A minibinder for a loop-lined site on an NADP-dependent oxidoreductase

A site built mostly from loops poses a mixed chemical problem. Exposed backbone groups need hydrogen-bond partners to replace water, aromatic rings offer scattered nonpolar patches, and charged side chains can attract or repel whatever comes to cover them. The target here, an NADP-dependent oxidoreductase domain-containing protein from Actinomycetes, presented all of these to an 84-residue minibinder.

Target sequence: MPEQQARRVPGTDIPLEAITLGTSALGREPGGERLARELVSGRFRQLDTSNEYAGGRSETLIGQVIGDGVTVFSKADRDPGTGVFDGDRVMRSFEETISRLGVSTLPVYHLHDPFTITVREAMAPGGAVPALVALREQGLVGAIGIAAAGGTLVEDYIRTGAFDAVLTHNRYTLVDRSAEDILRLATERRMLVFNAAPFGGGILSGSPRHASRYGYRPISPEFGRHVEKVRELCERWGVALPAAALHFSLREPRVHSTVVGITSVERLKALDALVDAVIPDGFWEELEALGAPPPSPVD

Starting binder sequence: GMTAKEYILSIFDLSEEIRKKFSDYIEGLVEELSDMYEVYENVPEYPSGEDTWDNVKSDILNRIFRVVRKFEEKYGVKLKIIRV

Predicted structure:
């Protein structure tokens, strides 16, 4: 069997790394400058941000620390006050992003959470997607992506054929396969795949505080029983639940980078230990033997 | 605070006629989102290493706009957004 082919950062010869640090929390609290410096000081060299994150402060803080060997992906966002997400807005969002980051090009730029427009509106002349395509054709963006939680909206954007990349979140985890069709469609089209939020909104973090919710939705008794079977499996194998959650995504050959949200320096250091965990092959065999997860609470 | 129904209605500038139809149409959505909206108002109390206010808001808005699209198609209207 051929091994999974290594992917590159679009428009470059740089190998794409298996982990991307998510920065949606960066800049929401005072003191974000320290977190920004720490994000780029260690082993992780890829950051994911967005025009909207922390009102633009995430991109601004990253711009203060961006340097040699740091790759940044970002996203075009709708106007926060009006919901407008046409081609002119995409161009303004891009101009804001490159100004804040202090760069002239981006390897990946996503259409982010396009909830205020339909696919037909996005694809029409003067719409968001033609603007993204124009940025790519001008060499200002290496690849254009679609980034949202999941579901038929993301599948419909993939089916347009316009996108080089997809980011889905909270739908492909130890206990959730609801992004399966997204992964299949993207793989058939040779798209770059980002899988974000592998911890199910915290239920797979190992903390009992988050045991009753998945993706901020309450769980059914059936779903809860499945999560408990996975916890028991982890205990039998001496595997930390969050380590299994991370490696489930990292080991998926259709996922090219796993996006892990980082809220603090403590969280960043904890991620180092999770990445280094070794999960025995027998664990994965027993996980498969548990059968299909019950329906996802997020759909 | 604001109820989930009041929040959803507040996103749009609605005529009296459309408000009544939309209000009736979203009853199932309001029930679905009650727990998610509670989480949204209490995000500082539900920390996770990868979840933020943006992820919660994104999930809520995604659900809202899916229903809005179906309403717009059914009644042949376009709802004007006044806050997002």
């Amino acid at each position: 069997m051929p091994e999974q082919q290594a992917r590159r950062v679009p428009g470059t010869d740089i190998p794409l790394e298996a982990i991307t640090l998510g920065t949606s929390a960066l800049g929401r609290e005072p003191g974000g400058e320290r977190l920004a410096r720490e994000l780029v000081s260690g082993r992780f060299r890829q950051l994911d941000t967005s025009n909207e994150y922390a009102g633009g402060r995430s991109e601004t803080l990253i711009g203060q620390v961006i340097g040699d060997g740091v790759t940044v992906f970002s996203k075009a966002d709708r106007d926060p006050g009006t919901g407008v997400f046409d081609g002119d807005r995409v161009m303004r969002s891009f101009e804001e992003t490159i100004s804040r980051l202090g760069v002239s090009t981006l390897p990946v730029y996503h259409l982010h959470d396009p909830f205020t427009i339909t696919v037909r509106e996005a694809m029409a002349p003067g719409g968001a997607v033609p603007a993204l395509v124009a940025l790519r054709e001008q060499g200002l963006v290496g690849a254009i992506g679609i980034a949202a939680a999941g579901g038929t909206l993301v599948e419909d954007y993939i089916r347009t054929g316009a996108f080089d990349a997809v980011l889905t979140h909270n739908r492909y985890t130890l206990v959730d396969r609801s992004a399966e069709d997204i992964l299949r469609l993207a793989t058939e089209r040779r798209m770059l795949v980002f899988n974000a939020a592998p911890f199910g909104g915290g239920i797979l973090s190992g903390s009992p505080r988050h045991a009753s919710r998945y993706g901020y939705r309450p769980i059914s008794p059936e779903f809860g029983r499945h999560v408990e079977k996975v916890r028991e499996l982890c205990e039998r194998w001496g595997v930390a639940l969050p380590a299994a959650a991370l490696h489930f995504s990292l080991r998926e050959p259709r996922v090219h980078s796993t996006v892990v949200g980082i809220t603090s320096v403590e969280r960043l250091k904890a991620l180092d230990a999770l990445v280094d965990a070794v999960i025995p092959d027998g664990f994965w065999e027993e996980l498969e033997a548990l059968g299909a997860p019950p329906p996802s609470p997020v759909d | 605070g604001m109820t989930a129904k009041e929040y959803i209605l507040s996103i749009f500038d609605l005529s009296e006629e459309i408000r009544k139809k939309f209000s009736d149409y979203i009853e199932g959505l309001v029930e679905e989102l009650s727990d998610m909206y509670e989480v949204y108002e209490n995000v500082p109390e539900y920390p996770s290493g990868e979840d933020t206010w943006d992820n919660v808001k994104s999930d809520i808005l995604n659900r809202i706009f899916r229903v809005v699209r179906k309403f717009e198609e059914k009644y042949g209207v376009k709802l004007k957004i006044i806050r997002v």

All structures and binding effects described here were predicted by computation, and none was measured. Each design was made from, and compared with, the best binder so far, called the parent. The starting binder met the target through helices 2 and 3, the loop connecting them, and its C-terminal tail.

1. With T52->W and V84->M installed, the binder was predicted to be about equivalent to its parent. In the connecting loop, T52 had hydrogen-bonded to target S24, whereas the tryptophan lay against target G201 and G215. At the binder's C-terminus, methionine left target R78 for G81, T82, G83 and T116, making a backbone hydrogen bond with G81. Gains and losses may have balanced, and the starting binder remained the parent.

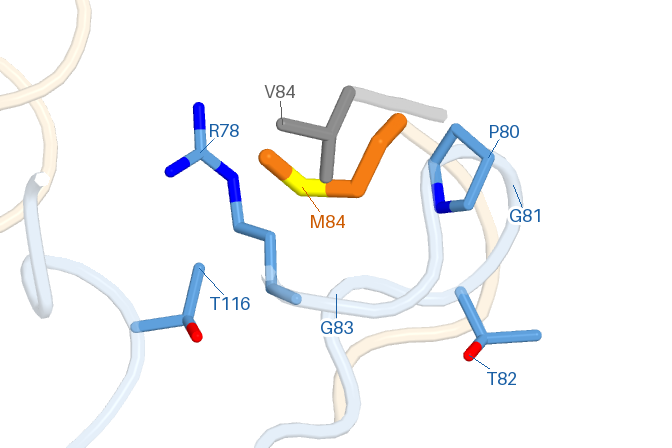
V84->M near target R78, G81, T82 and T116, with the old side chain gray, the new one orange and target residues blue. Dashes in these pictures mark polar contacts in a single prediction; some don't hold up in repeat predictions, and the text doesn't count them.

2. The substitutions M36->T and V39->L left the binder with a tighter predicted hold on the target. Both lay in helix 2. M36 had rested against target R217, while threonine hydrogen-bonded to the backbone of target Y216. Leucine kept valine's contacts with target R213 and Y216. The new hydrogen bond, fuller packing by the larger leucine, or both could account for the gain. This design became the parent.

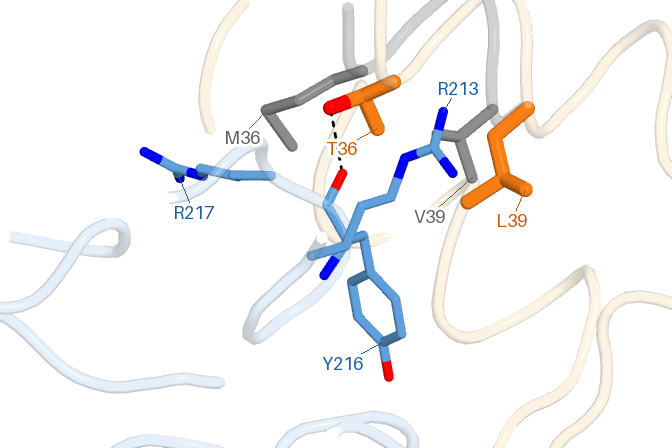
M36->T and V39->L beside target R213, Y216 and R217.

3. The next design carried E45->R and R83->F, and was computed to bind far more weakly than the parent. E45, in helix 2, had only grazed target R209, as the tail residue R83 had grazed target G81. The variant could not be placed reliably on the target. An arginine near target R209 might have been repelled, but such marginal contacts did not explain so large a loss.

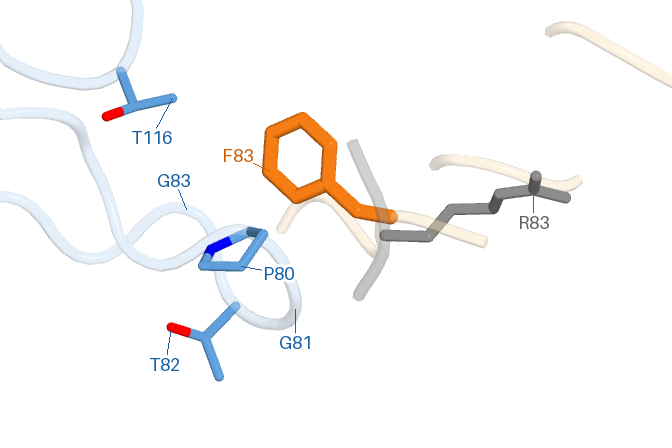
R83->F with target P80 through G83 and T116.

4. The interaction made by the N55->E and V84->Q variant lost predicted strength against the parent. In helix 3, N55 had lain against target Y216, whereas glutamate merely brushed target H169, N170 and A197. The terminal glutamine hydrogen-bonded to target R78 and the backbone of D79 and P80, where valine had made only light contact. New polar bonds need not repay the cost of shedding water, although neither substitution could be blamed individually.

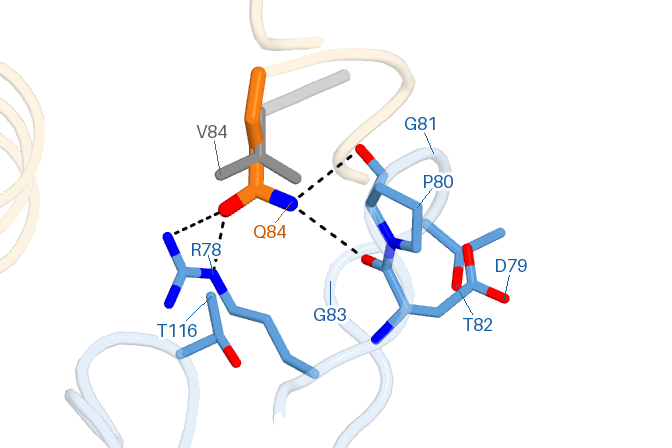
V84->Q beside target R78, D79 and P80.

5. In the R63->I and V84->R variant, the modelled interaction was greatly weakened, and no dependable bound structure emerged. R63 of helix 3 had packed against target R217 despite their like charges, so isoleucine removed a possible repulsion but may also have sacrificed packing. The new terminal arginine could have been repelled by target R78. The parent was kept.

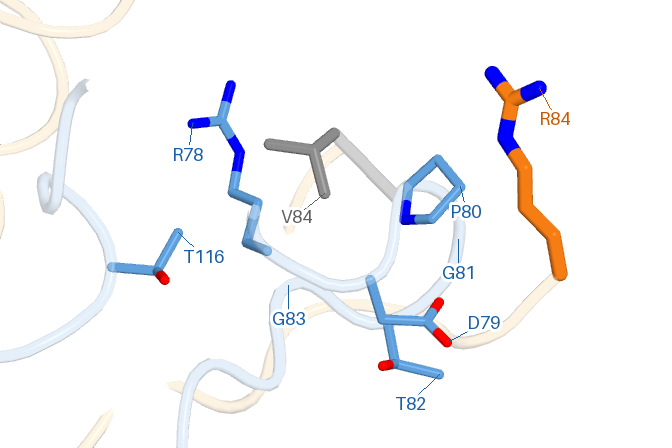
V84->R, with the variant laid onto the parent's pose, near target R78 through G83 and T116.

6. With E50->D and D51->T installed in the connecting loop, the binder was expected to be roughly the parent's equal. Aspartate kept glutamate's packing against target A197 and F199 and its hydrogen bond to the F199 backbone, adding a salt bridge to target R267. Threonine stayed against target Y216 and took over the bond that E50 had made to the target G201 backbone. The pair apparently redistributed similar interactions, and was not carried forward.

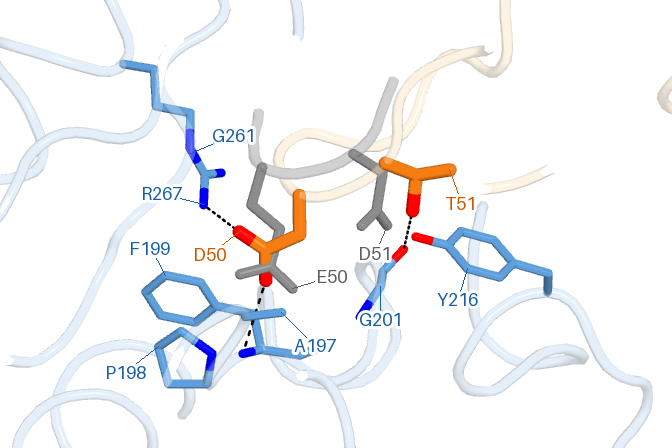
E50->D and D51->T among target A197, F199, G201, Y216 and R267.

7. Together, S58->R and L61->M left the binder holding the target far less tightly in the prediction. In the parent's helix 3, S58 had hydrogen-bonded to target D113, and L61 had lightly touched target R78 and F115. Arginine can pair with aspartate, but it may have been too bulky for a space that suited serine. No trustworthy placement of the variant was available to check this.

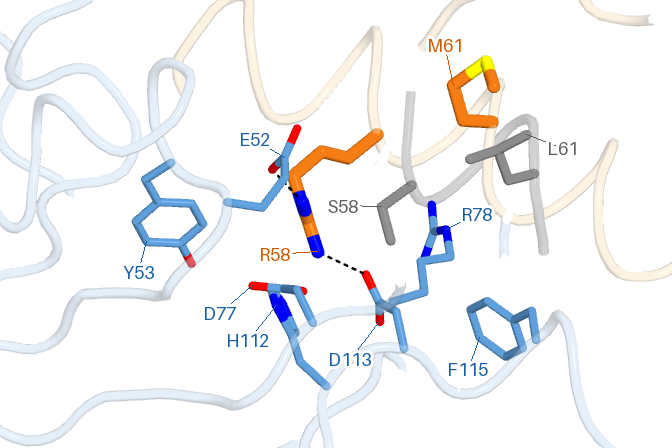
S58->R and L61->M near target Y53, R78, D113 and F115.

8. A design combining L39->Q and I82->Y was predicted to bind much more weakly than the parent. L39 had packed against target R213 and Y216, while I82 in the tail had scarcely reached target G81. A polar amide plausibly made a poorer partner for the tyrosine ring and the hydrocarbon stem of the arginine. The variant's bound arrangement was uncertain, however, and the tail substitution could also have contributed.

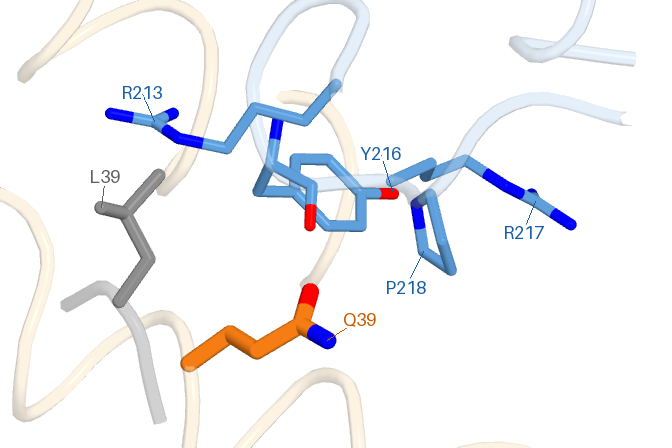
L39->Q beside target R213, Y216, R217 and P218.

9. The interaction made by the N55->E and R69->M variant kept about the parent's computed strength. Both positions lay in helix 3, and this time E55 stayed against target Y216. Methionine gave up arginine's hydrogen bonds to the backbone of target F115 and T116 but packed along T116, I117 and T118. That packing, with new backbone hydrogen bonds from binder G49 and V84, may have compensated. Neither substitution was retained.

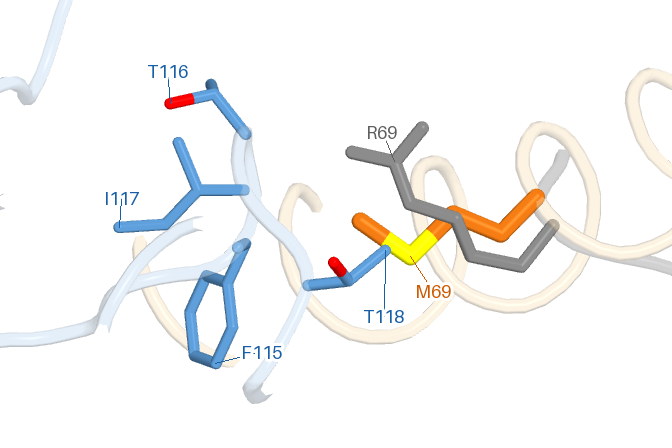
R69->M alongside target F115 through T118.

10. In the S48->G and D59->P variant, the predicted interaction was weakened. Position 48 in the connecting loop made only glancing contacts before and after. Proline at 59 still met target Y216 but lacked aspartate's salt bridge to target R217, and binder V56 and R63 lost their packing. The missing charge and proline's tendency to distort a helix were both plausible causes, despite a new bridge from binder E32 to target R217.

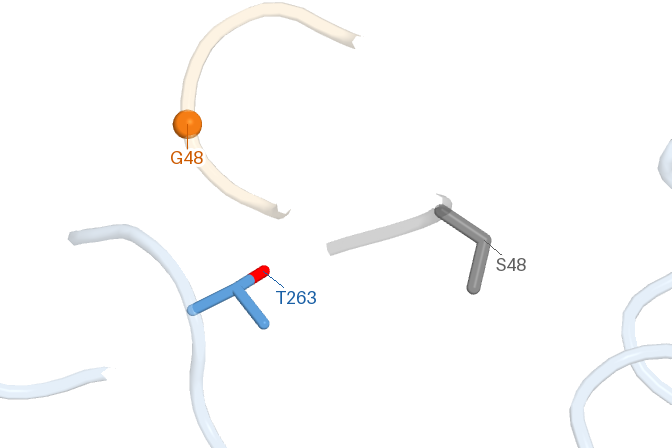
S48->G near target T263, with the parent laid onto the variant's pose.

11. With R63->Y and V84->Q installed, the binder was predicted to be inferior to the parent. Tyrosine lay against target Y216 instead of R217, and the salt bridge to R217 passed from binder D59 to E32. Glutamine again bonded to target R78, D79 and P80. Its presence both here and in design 4 cast suspicion on V84->Q, although it was never examined alone.

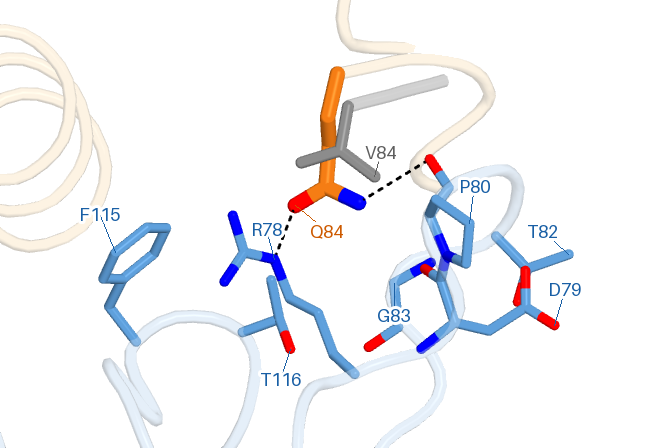
V84->Q with target R78, D79, P80 and T116.

12. The pair D51->V and R83->N left the binder gripping the target far more tightly in the model. D51 had packed against target G201 and Y216, which valine only skimmed, and tail position 83 remained peripheral. The gains appeared elsewhere: binder E50 settled against target G201, binder L61 against target F115, and binder V84 made a backbone hydrogen bond with target P80. Replacing the acid next to E50 with a small nonpolar residue may have helped seat the loop, but the direct contacts did not explain the size of the effect. Both substitutions passed into the new parent.

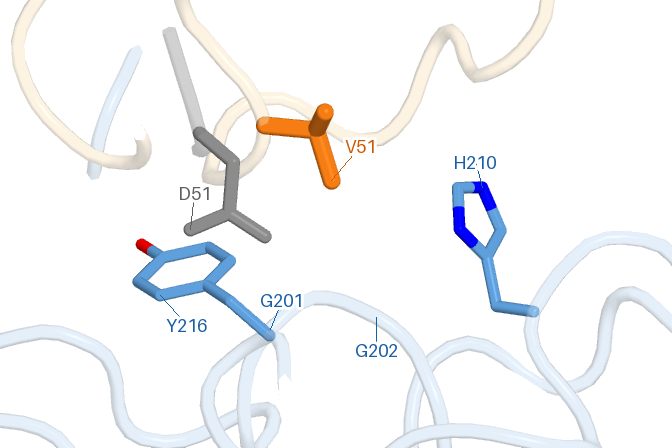
D51->V near target G201, G202, H210 and Y216.

13. The design bearing D54->E and V84->I was computed to bind about as strongly as its parent. In helix 3, glutamate preserved aspartate's salt bridge to target R28, its packing against target Y53 and its hydrogen bond to the target A54 backbone. Isoleucine reproduced valine's contacts with target R78 and P80. Each position seemed to tolerate an extra carbon with its chemistry conserved, and the parent stayed unchanged.

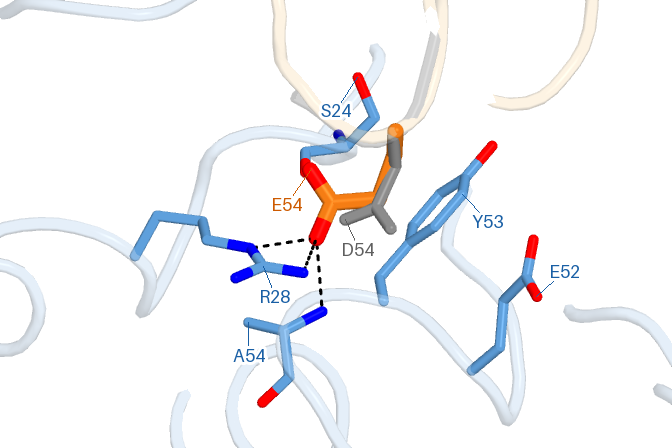
D54->E among target S24, R28, E52, Y53 and A54.

14. The interaction made by the L39->R and P47->I variant lost much of the parent's predicted strength. Leucine's packing against target R213 and Y216 gave way to a positive charge close to R213, and binder D35 and T36 also lost packing. Loop position 47 touched target H210 only faintly in either form. Repulsion that loosened helix 2 was a reasonable inference, consistent with the preference for a nonpolar residue suggested by design 8.

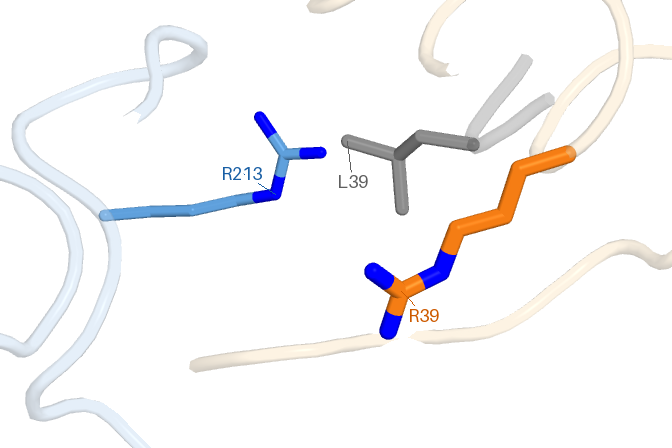
L39->R beside target R213, with the parent laid onto the variant's pose.

15. In the E50->R and V84->N variant, the computed interaction was severely weakened, leaving no reliable bound geometry. E50 had hydrogen-bonded to the backbone of target F199, G200 and G201. A run of backbone NH groups can cradle a carboxylate, whereas arginine is itself a donor and would be expected to fit poorly. Asparagine may also have disturbed the terminal packing against target R78 and P80.

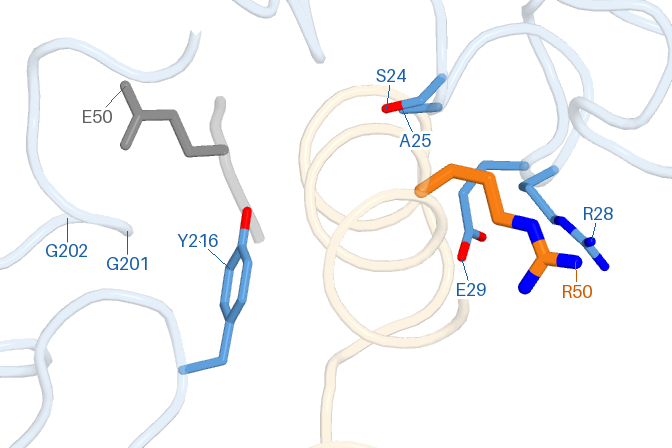
E50->R, with the variant laid onto the parent's pose, near target S24, R28, G201 and Y216.

16. With E50->M and D59->L installed, the binder was modelled as far inferior to the parent. Methionine packed against target F199, G202, S205 and R267 but made none of glutamate's hydrogen bonds. Leucine lost both aspartate's salt bridge to target R217 and its packing against target Y216. Nonpolar bulk apparently could not replace the paired acids, though their separate contributions were unresolved.

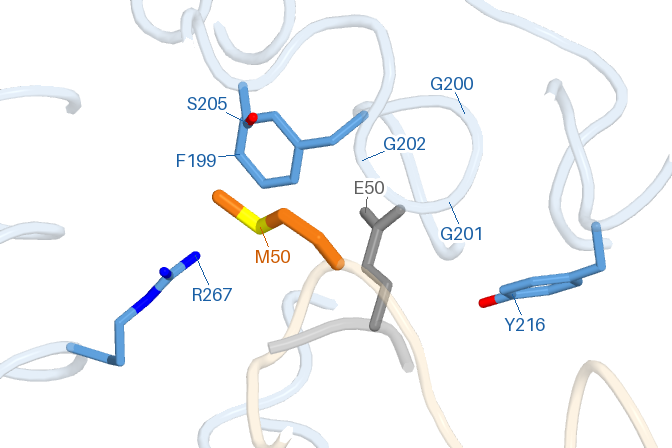
E50->M beside target F199 through G202, S205 and R267.

17. The substitutions V51->G and F65->Y left the binder with a much looser predicted hold. Glycine made a backbone hydrogen bond to target Y216, which valine had only brushed, but binder T36, S48 and E50 lost packing against target Y216, H210 and G201, respectively. In helix 3, tyrosine kept phenylalanine's contacts with target F115 and T116. A more flexible loop may have been responsible, although a cost from the added hydroxyl could not be excluded.

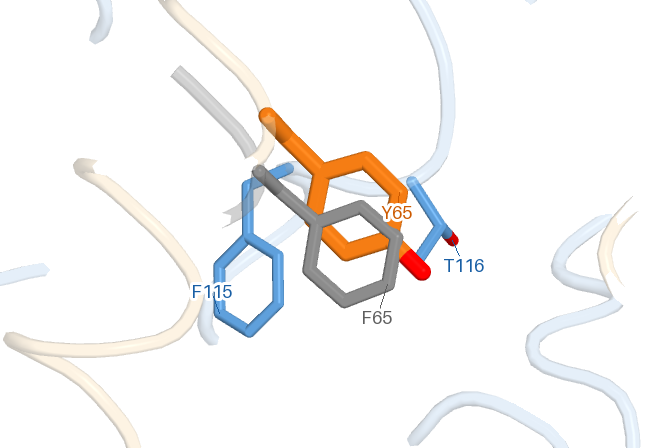
F65->Y against target F115 and T116.

Design 12 ranked highest in the series. It carried M36->T, V39->L, D51->V and R83->N, and was predicted to bind far better than the starting binder, through a confidently modelled interface.

Final binder sequence: GMTAKEYILSIFDLSEEIRKKFSDYIEGLVEELSDTYELYENVPEYPSGEVTWDNVKSDILNRIFRVVRKFEEKYGVKLKIINV

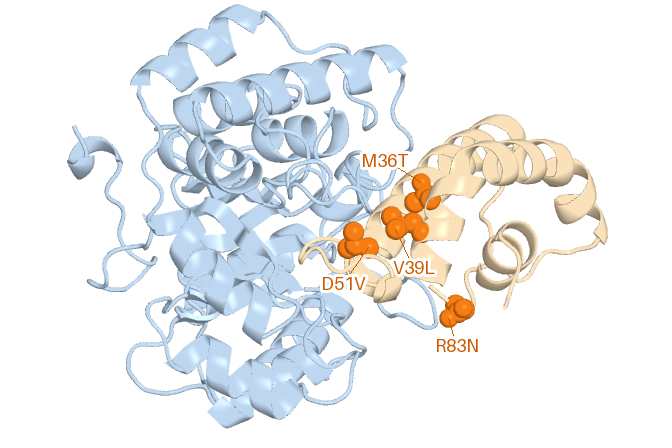
The whole final complex, with the target pale blue, the binder pale orange and the side chains that differ from the start as orange spheres.

The predictions favored a binder with an acid at position 50, facing the target backbone from F199 to G201. Further acids at 54 and 59 paired with target R28 and R217, and a small hydroxyl side chain at 58 met target D113. Around target Y216, the preferred combination was threonine at 36, leucine at 39 and valine at 51. Binder L61, N62 and F65 covered target F115, position 69 accepted either arginine or methionine, and the terminal position 84 tolerated valine, isoleucine or methionine.

Because substitutions came in pairs, the warnings for individual positions remained inferences. The predictions disfavored designs with glutamine or arginine at 39, a basic or nonpolar residue at 50, glycine at 51, arginine at 58, proline or leucine at 59, replacement of R63, or a polar side chain at 84. They also disfavored E45->R with R83->F, so even lightly contacting positions could not be assumed free to vary.